# Nanobody substitutions against a Xanthomonadales DUF3574 protein

The helical site on this DUF3574 domain-containing protein from Xanthomonadales poses a mixed chemical problem. Alanine, valine and threonine offer small surfaces for packing, while nearby arginines and a glutamate need polar partners. A binder must cover the former without stranding the charges of the latter.

Target sequence, possibly one domain of the protein: MSRRALARLSLAGTLAALAGCQVEWARDHPLGCRSDEQALLRDTLYFGRAIPGGGEVDETAWQRFDAEVLAPAFPRGYTTLDARGHWLGDGGAPVSEASRLVVIVHARDAASEVALRTVVAAYRERFHQQAVLRERGAVCAAF

Starting nanobody (VHH): DVQLQASGGGSVQAGGSLRLSCVASQNISDFLLIGWYRQVPGSQRERVALILNVGIQYAGSVEGRFTISRDNAKNSIYLQMNNLKPEDSAVYYCRAMDDDDYWGQGTQVTVSS

Modelled complex:
């Protein structure tokens, strides 16, 4: 469906750089954080605001989702960004929609994973979405 | 395969009570979202009550009258419906979500004035 097209545009966080034997000692190396930095994960959730069957997640609906779901899920903080998504829809037609990105920097732990999965499930339920694009990177963070 | 079996519907006079049950074929603590929806013929299914890890949510029309709960030991989700009104008449469906989306078969609730 249209969400599969979004998934095809995503790249894995680590790319195999080289062919041959030298690739086996790997390009997926530990993050080289400074001693005053923390090795954390950054997840970005891409919330498309078009609703299947018509309509949009307007600002009122977004603010309710934010207050009822995002804020309780990420009490230590998160950042939102306005964006526009572009992809090929079913049948190959170009699709453009408003999007809201949510960026969460967090430790690698089970509670964060459950929180991320919960907000995705809640968005899919509330706005009838097939999928939400999730993107992860490793970061060195200082506060 | 996840299966959800809803039961407990029936006919009741306005002001009465019913308790719906939904039994899951797997541990309900594995789901990210569980809850109840209802549908009147000719309309879309509407949310009635949900349990998420971040809290419980109710439709405004049922708040204060309906209570959703869960019993992990019995793999069951319940909807206690008190002070029923004719506009609560509908087919009630239970739902569970993890990465996939699962629905139970409906159970009819009929509230006569």
């Amino acid at each position: 469906m249209s969400r599969r097209a979004l998934a095809r545009l995503s790249l894995a966080g680590t790319l195999a750089a080289l062919a041959g034997c030298q690739v086996e000692w790997a390009r997926d190396h530990p993050l080289g954080c400074r001693s005053d930095e923390q090795a954390l994960l950054r997840d970005t959730l891409y919330f498309g605001r078009a609703i299947p069957g018509g309509g949009e997640v307007d600002e009122t609906a977004w603010q309710r989702f934010d207050a009822e779901v995002l804020a309780p899920a990420f009490p230590r903080g998160y950042t939102t960004l306005d964006a526009r998504g572009h992809w090929l829809g079913d049948g190959g037609a170009p699709v453009s929609e408003a999007s809201r990105l949510v960026v969460i920097v967090h430790a690698r732990d089970a509670a964060s994973e459950v929180a991320l999965r919960t907000v995705v499930a809640a968005y899919r339920e509330r706005f009838h979405q097939q999928a939400v694009l999730r993107e992860r990177g490793a970061v060195c963070a200082a506060f | 395969d996840v299966q959800l079996q809803a039961s407990g519907g029936g006919s009741v006079q306005a002001g009465g009570s019913l308790r719906l049950s939904c039994v899951a074929s797997q541990n309900i603590s594995d789901f990210l979202l569980i809850g109840w929806y209802r549908q009147v013929p000719g309309s879309q299914r509407e949310r009635v009550a949900l349990i998420l890890n971040v809290g419980i949510q109710y439709a405004g029309s049922v708040e204060g009258r309906f209570t959703i709960s869960r019993d992990n030991a019995k793999n069951s989700i319940y909807l206690q419906m008190n002070n029923l009104k004719p506009e609560d008449s509908a087919v009630y469906y239970c739902r569970a979500m993890d990465d996939d989306d699962y629905w139970g078969q409906g159970t009819q609730v009929t509230v006569s004035s």

Numbering is sequential along each chain and follows no antibody scheme. All structures are predictions, and each verdict on binding is computed from them rather than measured.

Initially, the binder's Leu33, Tyr37, Arg47, Leu50 and Arg95 surround target Glu125, while its Leu32 and Leu52 lie against the neighbouring helix surface. Each mutant is built on and compared with the reference, the best design so far. Substitutions carry forward only when a mutant becomes the reference.

## 1. p.Val54Phe/p.Asp99Trp

The p.Val54Phe/p.Asp99Trp mutant shows much poorer predicted binding and has no reliable pose. In the reference, CDR2 Val54 rests against target Pro72 and Ala73, and CDR3 Asp99 forms a salt bridge with target Arg117. Added bulk or lost charge could each be responsible.

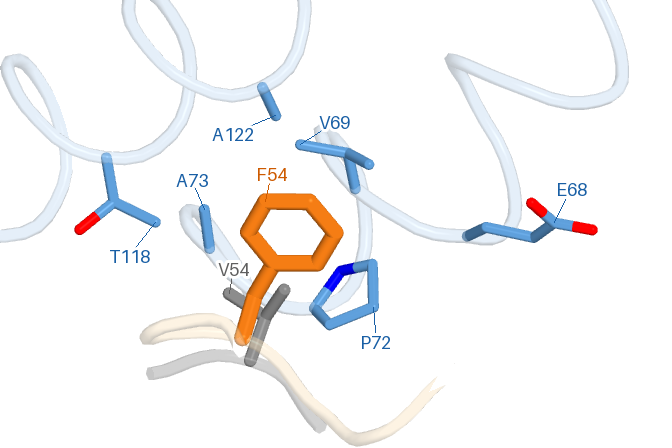
p.Val54Phe overlaid on the reference pose, with the old side chain gray, the new one orange and target residues, including Val69, Pro72 and Ala73, blue. Only one of the repeated predictions is pictured each time, with dashes for its possible hydrogen bonds; the discussion ignores those that don't recur across predictions.

## 2. p.Asn53Phe

Against the target, p.Asn53Phe makes for a far worse predicted binder, with no dependable placement. CDR2 Asn53 hydrogen-bonds to target Thr118 in the reference. Phenylalanine cannot replace that bond and may be too large here.

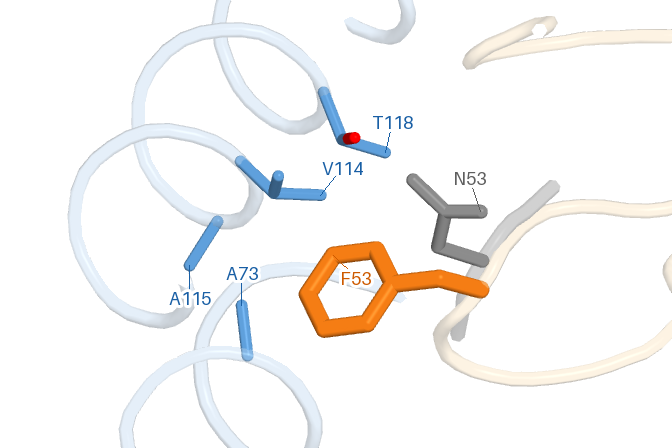
p.Asn53Phe with target Val114, Ala115 and Thr118.

## 3. p.Leu32Phe/p.Leu52Tyr

Should p.Leu32Phe/p.Leu52Tyr be made, recognition of the target is expected to deteriorate sharply. CDR1 Leu32 originally covers target Arg117 and Ala121, and CDR2 Leu52 covers target Thr118 and Ala122. The mutant's position is uncertain; either ring might crowd the helix.

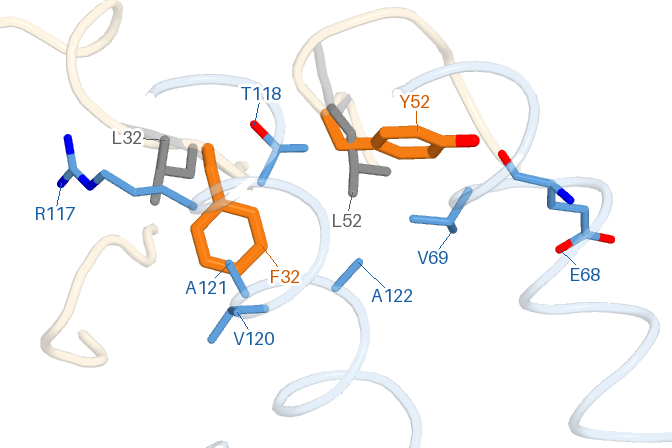
p.Leu32Phe/p.Leu52Tyr overlaid on the reference pose, with target Arg117, Thr118, Ala121 and Ala122.

## 4. p.Asn53Ile/p.Met97Tyr

Mutant p.Asn53Ile/p.Met97Tyr behaves as a severely compromised binder in the model, without a credible pose. It gives up the Asn53 amide that bonds to target Thr118 and the flexible CDR3 methionine lying against target Arg124. The two effects cannot be separated.

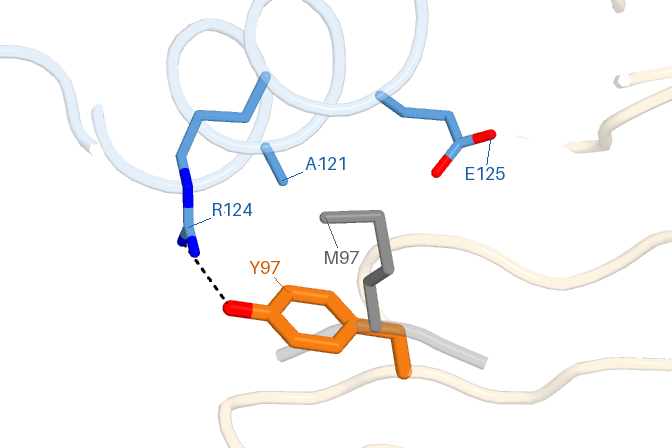
p.Met97Tyr with target Ala121, Arg124 and Glu125.

## 5. p.Leu32Tyr/p.Asp98Val

On this prediction, p.Leu32Tyr/p.Asp98Val would make binding much weaker, and no clear pose emerges. Tyrosine replaces the leucine against target Arg117 and Ala121. CDR3 Asp98 only grazes target Arg117 and Arg124, but its charge may still suit them better than valine does.

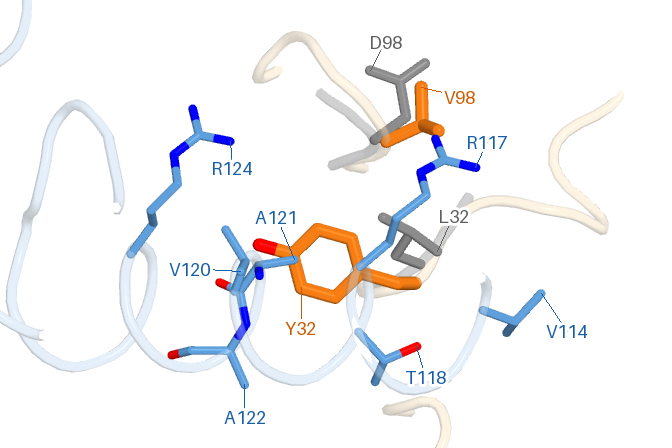
p.Leu32Tyr/p.Asp98Val overlaid on the reference pose, with target Arg117, Ala121 and Arg124.

## 6. p.Asn53Tyr

With p.Asn53Tyr, predicted affinity for the target is greatly worsened, and the binder cannot be placed reliably. Tyrosine can hydrogen-bond, but its hydroxyl lies well beyond the amide that engages target Thr118. Together with phenylalanine, this suggests a ring is unsuitable here.

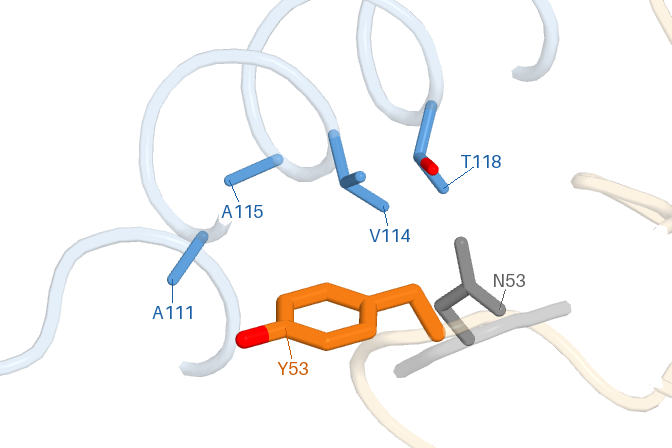
p.Asn53Tyr with target Val114, Ala115 and Thr118.

## 7. p.Leu32Ile/p.Val54Gln

The p.Leu32Ile/p.Val54Gln mutant shows better predicted binding and becomes the reference. Ile32 keeps contact with target Arg117 and trades Ala121 for Thr118. Gln54 leaves target Pro72 and Ala73 to lie against Val69 and Thr118, and its amide bonds to the Val69 backbone, which valine's side chain cannot do.

The binder also gains a backbone hydrogen bond between Asp30 and target Arg117 and a salt bridge from Asp98 to the same arginine. Its Arg47 no longer sits near the like-charged target Arg126, although Asn53 loses its bond to target Thr118. This mutant alone cannot apportion the credit.

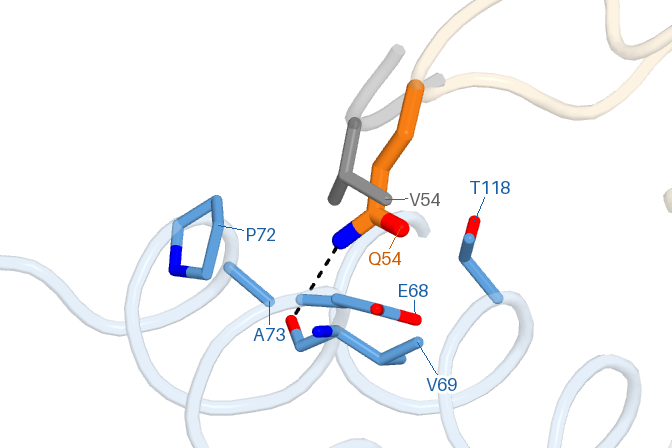
p.Val54Gln with target Val69, Pro72, Ala73 and Thr118.

## 8. p.Arg95Tyr

Against the target, p.Arg95Tyr makes for a much worse predicted binder, lacking a trustworthy pose. CDR3 Arg95 now only brushes target Glu125, so direct contact explains little. Its positive charge may still help offset the glutamate.

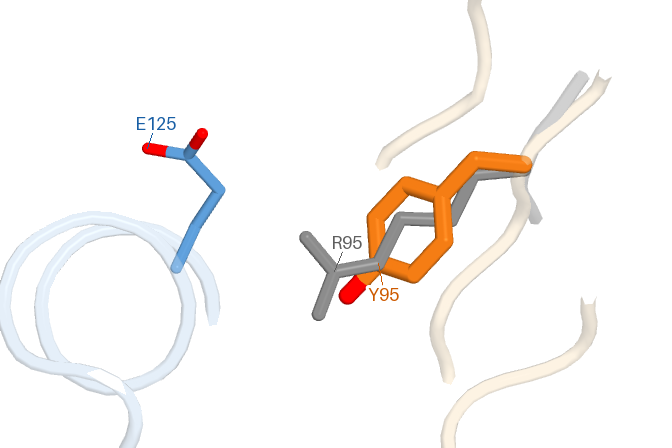
p.Arg95Tyr overlaid on the reference pose, with target Glu125.

## 9. p.Ile32Leu

Should p.Ile32Leu be made, modelled recognition deteriorates steeply and the pose becomes uncertain. This reversion isolates position 32. With Gln54 present, isoleucine's branch near the backbone seems to fit target Arg117 and Thr118 better than its isomer does.

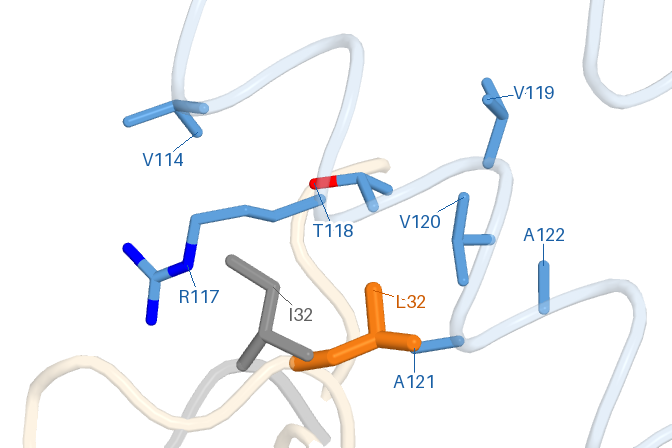
p.Ile32Leu overlaid on the reference pose, with target Arg117, Thr118 and Ala121.

## 10. p.Leu33Ile/p.Gln54Val

Mutant p.Leu33Ile/p.Gln54Val is predicted to behave as a heavily compromised binder. In CDR1, Ile33 keeps target Ala121 but loses Glu125. Val54 adds packing on target Pro72 and Ala73 but forfeits the Val69 backbone bond. The binder's salt bridge to target Glu125 passes from Arg47 to Arg95. Either substitution could drive the decline.

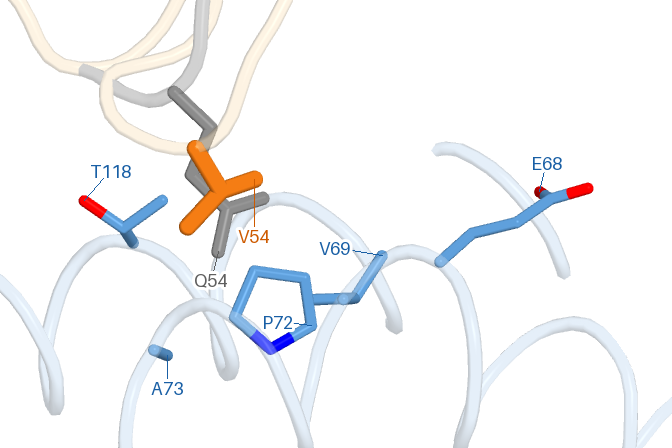
p.Gln54Val with target Val69, Pro72, Ala73 and Thr118.

## 11. p.Leu50Ile

On this prediction, p.Leu50Ile would make binding stronger, and the mutant becomes the reference. CDR2 Leu50 presses against target Glu125, whereas Ile50 hardly reaches it, and the binder's Leu52 regains its original contact with target Ala122. Withdrawing hydrocarbon from a carboxylate may let the neighbouring residues settle more favourably.

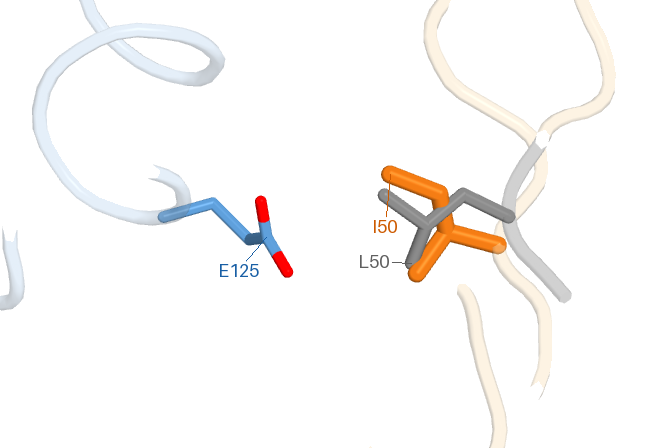
p.Leu50Ile with target Glu125.

## 12. p.Ile32Leu

With p.Ile32Leu, computed affinity is greatly worsened in the Ile50 background too. Ile32 lies against target Arg117 and Thr118, while the leucine mutant has no dependable pose. Branching again appears to matter, since size and hydrophobicity hardly change.

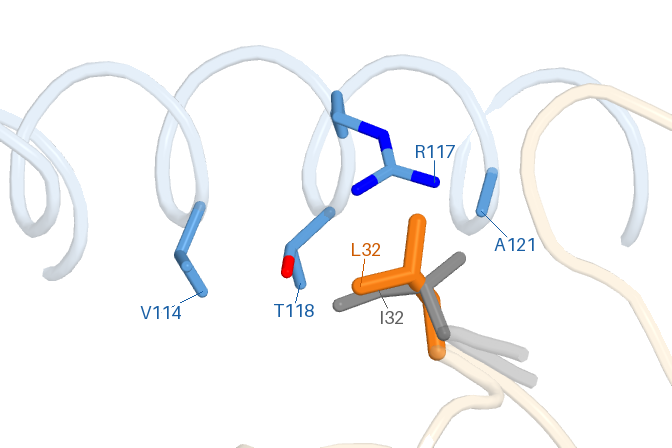
p.Ile32Leu with target Arg117, Thr118 and Ala121.

## 13. p.Gln54Val

The p.Gln54Val mutant shows far poorer predicted binding. Gln54 has no persistent target contact in this reference, whereas Val54 touches target Val69, Ala73 and Thr118, so the local contacts do not explain the result. Valine may shift the whole binder: Ile32 loses target Thr118, Met97 loses target Ala121, and Arg95 replaces Arg47 in the salt bridge with target Glu125.

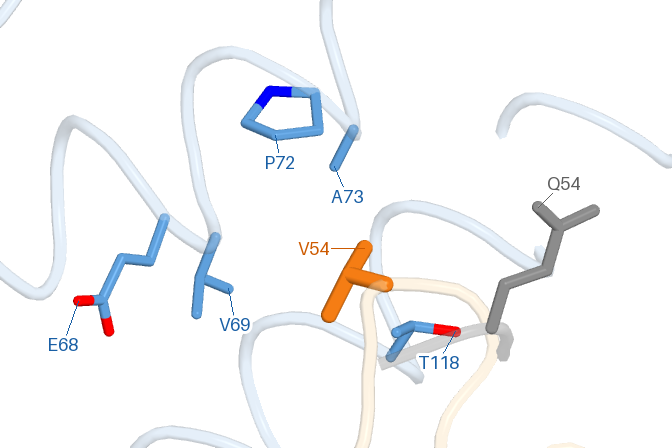
p.Gln54Val with target Val69, Ala73 and Thr118, the reference overlaid on the mutant's pose.

## 14. p.Leu33Ile/p.Gln54Val

Against the target, p.Leu33Ile/p.Gln54Val again makes for a much worse predicted binder. Ile33 adds target Ala121 to its Glu125 contact, and Val54 meets target Val69, Pro72 and Ala73. The binder's Arg47 and Asp98 lose their salt bridges, and new ones from Arg95 and Asp99 apparently do not compensate.

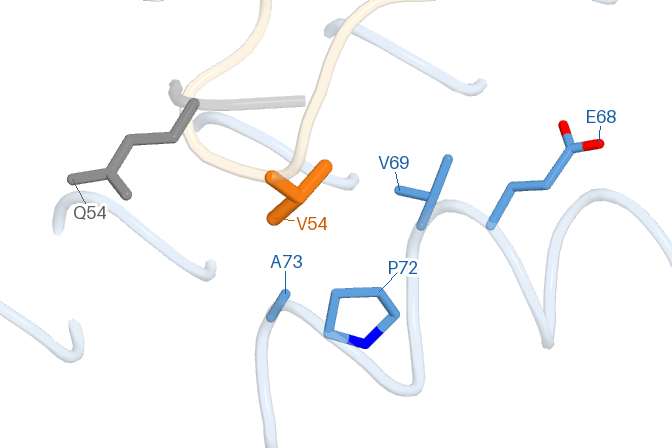
p.Gln54Val with target Val69, Pro72 and Ala73, the reference overlaid on the mutant's pose.

## 15. p.Leu33Ile

Should p.Leu33Ile be made alone, recognition is predicted to deteriorate greatly. Ile33 keeps target Glu125 and adds Ala121, but the binder's Leu52 loses target Ala122 and its Met97 moves from target Ala121 to Glu125. The branching favoured at position 32 seems to disturb packing one residue along.

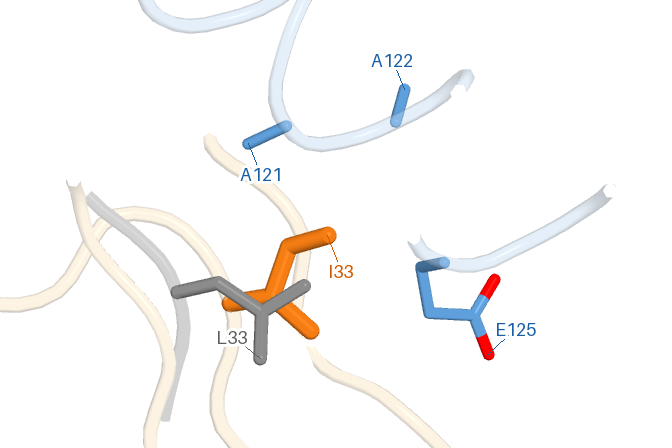
p.Leu33Ile with target Ala121, Ala122 and Glu125.

## 16. p.Arg95Tyr

Mutant p.Arg95Tyr behaves as a badly compromised binder in the model, though this time it has a pose. Both side chains only skim target Glu125. The binder loses Leu52's contact with target Ala122 and Asp98's salt bridge to target Arg117, suggesting that arginine supports the interface indirectly.

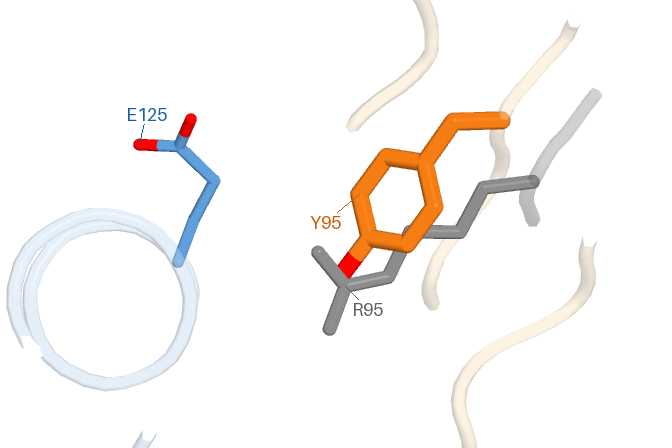
p.Arg95Tyr with target Glu125.

## 17. p.Ile32Leu/p.Leu33Ile

On this prediction, p.Ile32Leu/p.Leu33Ile would make binding far weaker. Position 32 trades target Thr118 for Ala121, and position 33 trades target Glu125 for Ala121 and Ala122. The binder's Leu52 loses target Ala122, and its Asp98 loses the Arg117 salt bridge. Each substitution is unfavourable alone, and combining them brings no rescue.

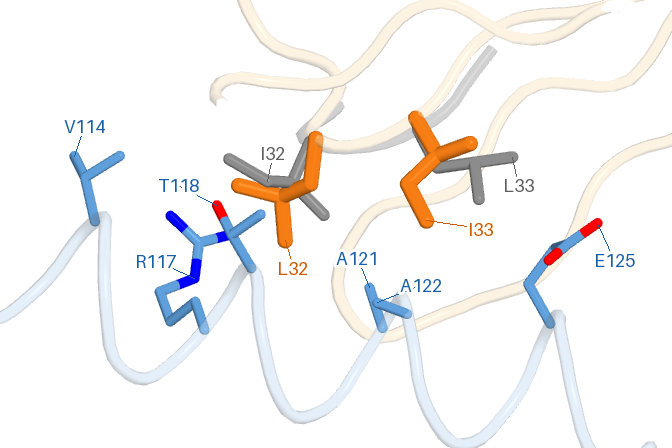
p.Ile32Leu/p.Leu33Ile with target Arg117, Thr118, Ala121, Ala122 and Glu125.

## 18. p.Ile32Trp

With p.Ile32Trp, expected affinity is greatly worsened, and no convincing pose remains. The indole is probably too large for the space isoleucine fills against target Arg117 and Thr118.

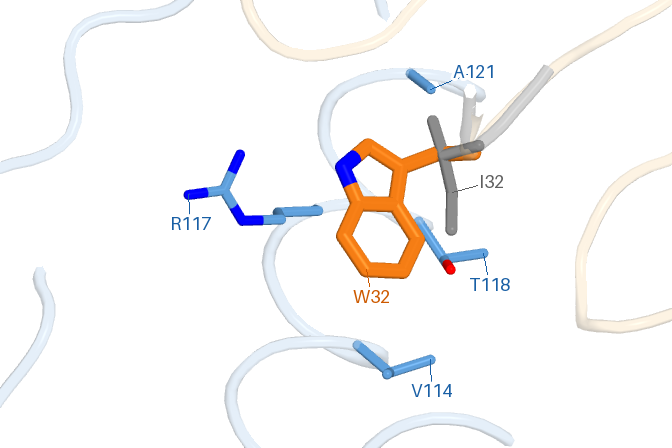
p.Ile32Trp with target Arg117, Thr118 and Ala121.

## What this target wants from a binder

The best design is mutant 11, carrying p.Leu32Ile/p.Leu50Ile/p.Val54Gln. Its interface is confidently modelled, and its predicted binding is far better than that of the starting nanobody.

Final sequence: DVQLQASGGGSVQAGGSLRLSCVASQNISDFILIGWYRQVPGSQRERVAIILNQGIQYAGSVEGRFTISRDNAKNSIYLQMNNLKPEDSAVYYCRAMDDDDYWGQGTQVTVSS

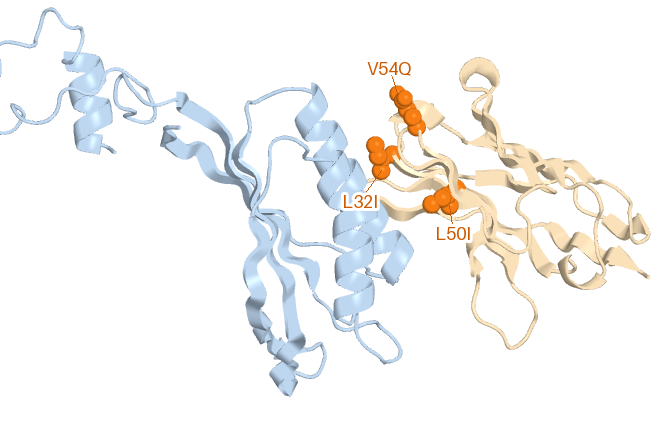
The final complex, with the target pale blue, the binder pale orange and side chains that differ from the start shown as orange spheres.

The predictions favor precisely shaped aliphatic side chains along the helix: the binder's Ile32 on target Arg117 and Thr118, Leu52 on target Thr118 and Ala122, and Met97 on target Ala121 and Arg124. Isomers are not interchangeable, with isoleucine preferred at binder positions 32 and 50 and leucine at 33.

The target's charges have polar partners. Its Glu125 takes a hydrogen bond from framework Tyr37 and a salt bridge from framework Arg47, with the binder's Leu33 alongside. Target Arg117 pairs with the binder's Asp98 and makes a backbone hydrogen bond with its Asp30, while target Arg124 makes backbone hydrogen bonds with the binder's Asp98 and Asp99. Several of these partners are never varied alone, so their value is inferred from the structure.

The predictions also favor keeping the binder's small Asn53 against target Thr118, along with Gln54 and Arg95 despite their scant direct contact. They argue against new aromatic rings, which fare poorly alone at binder positions 32, 53 and 95 and in every pair tried, and against restoring Val54 merely for the extra packing it offers.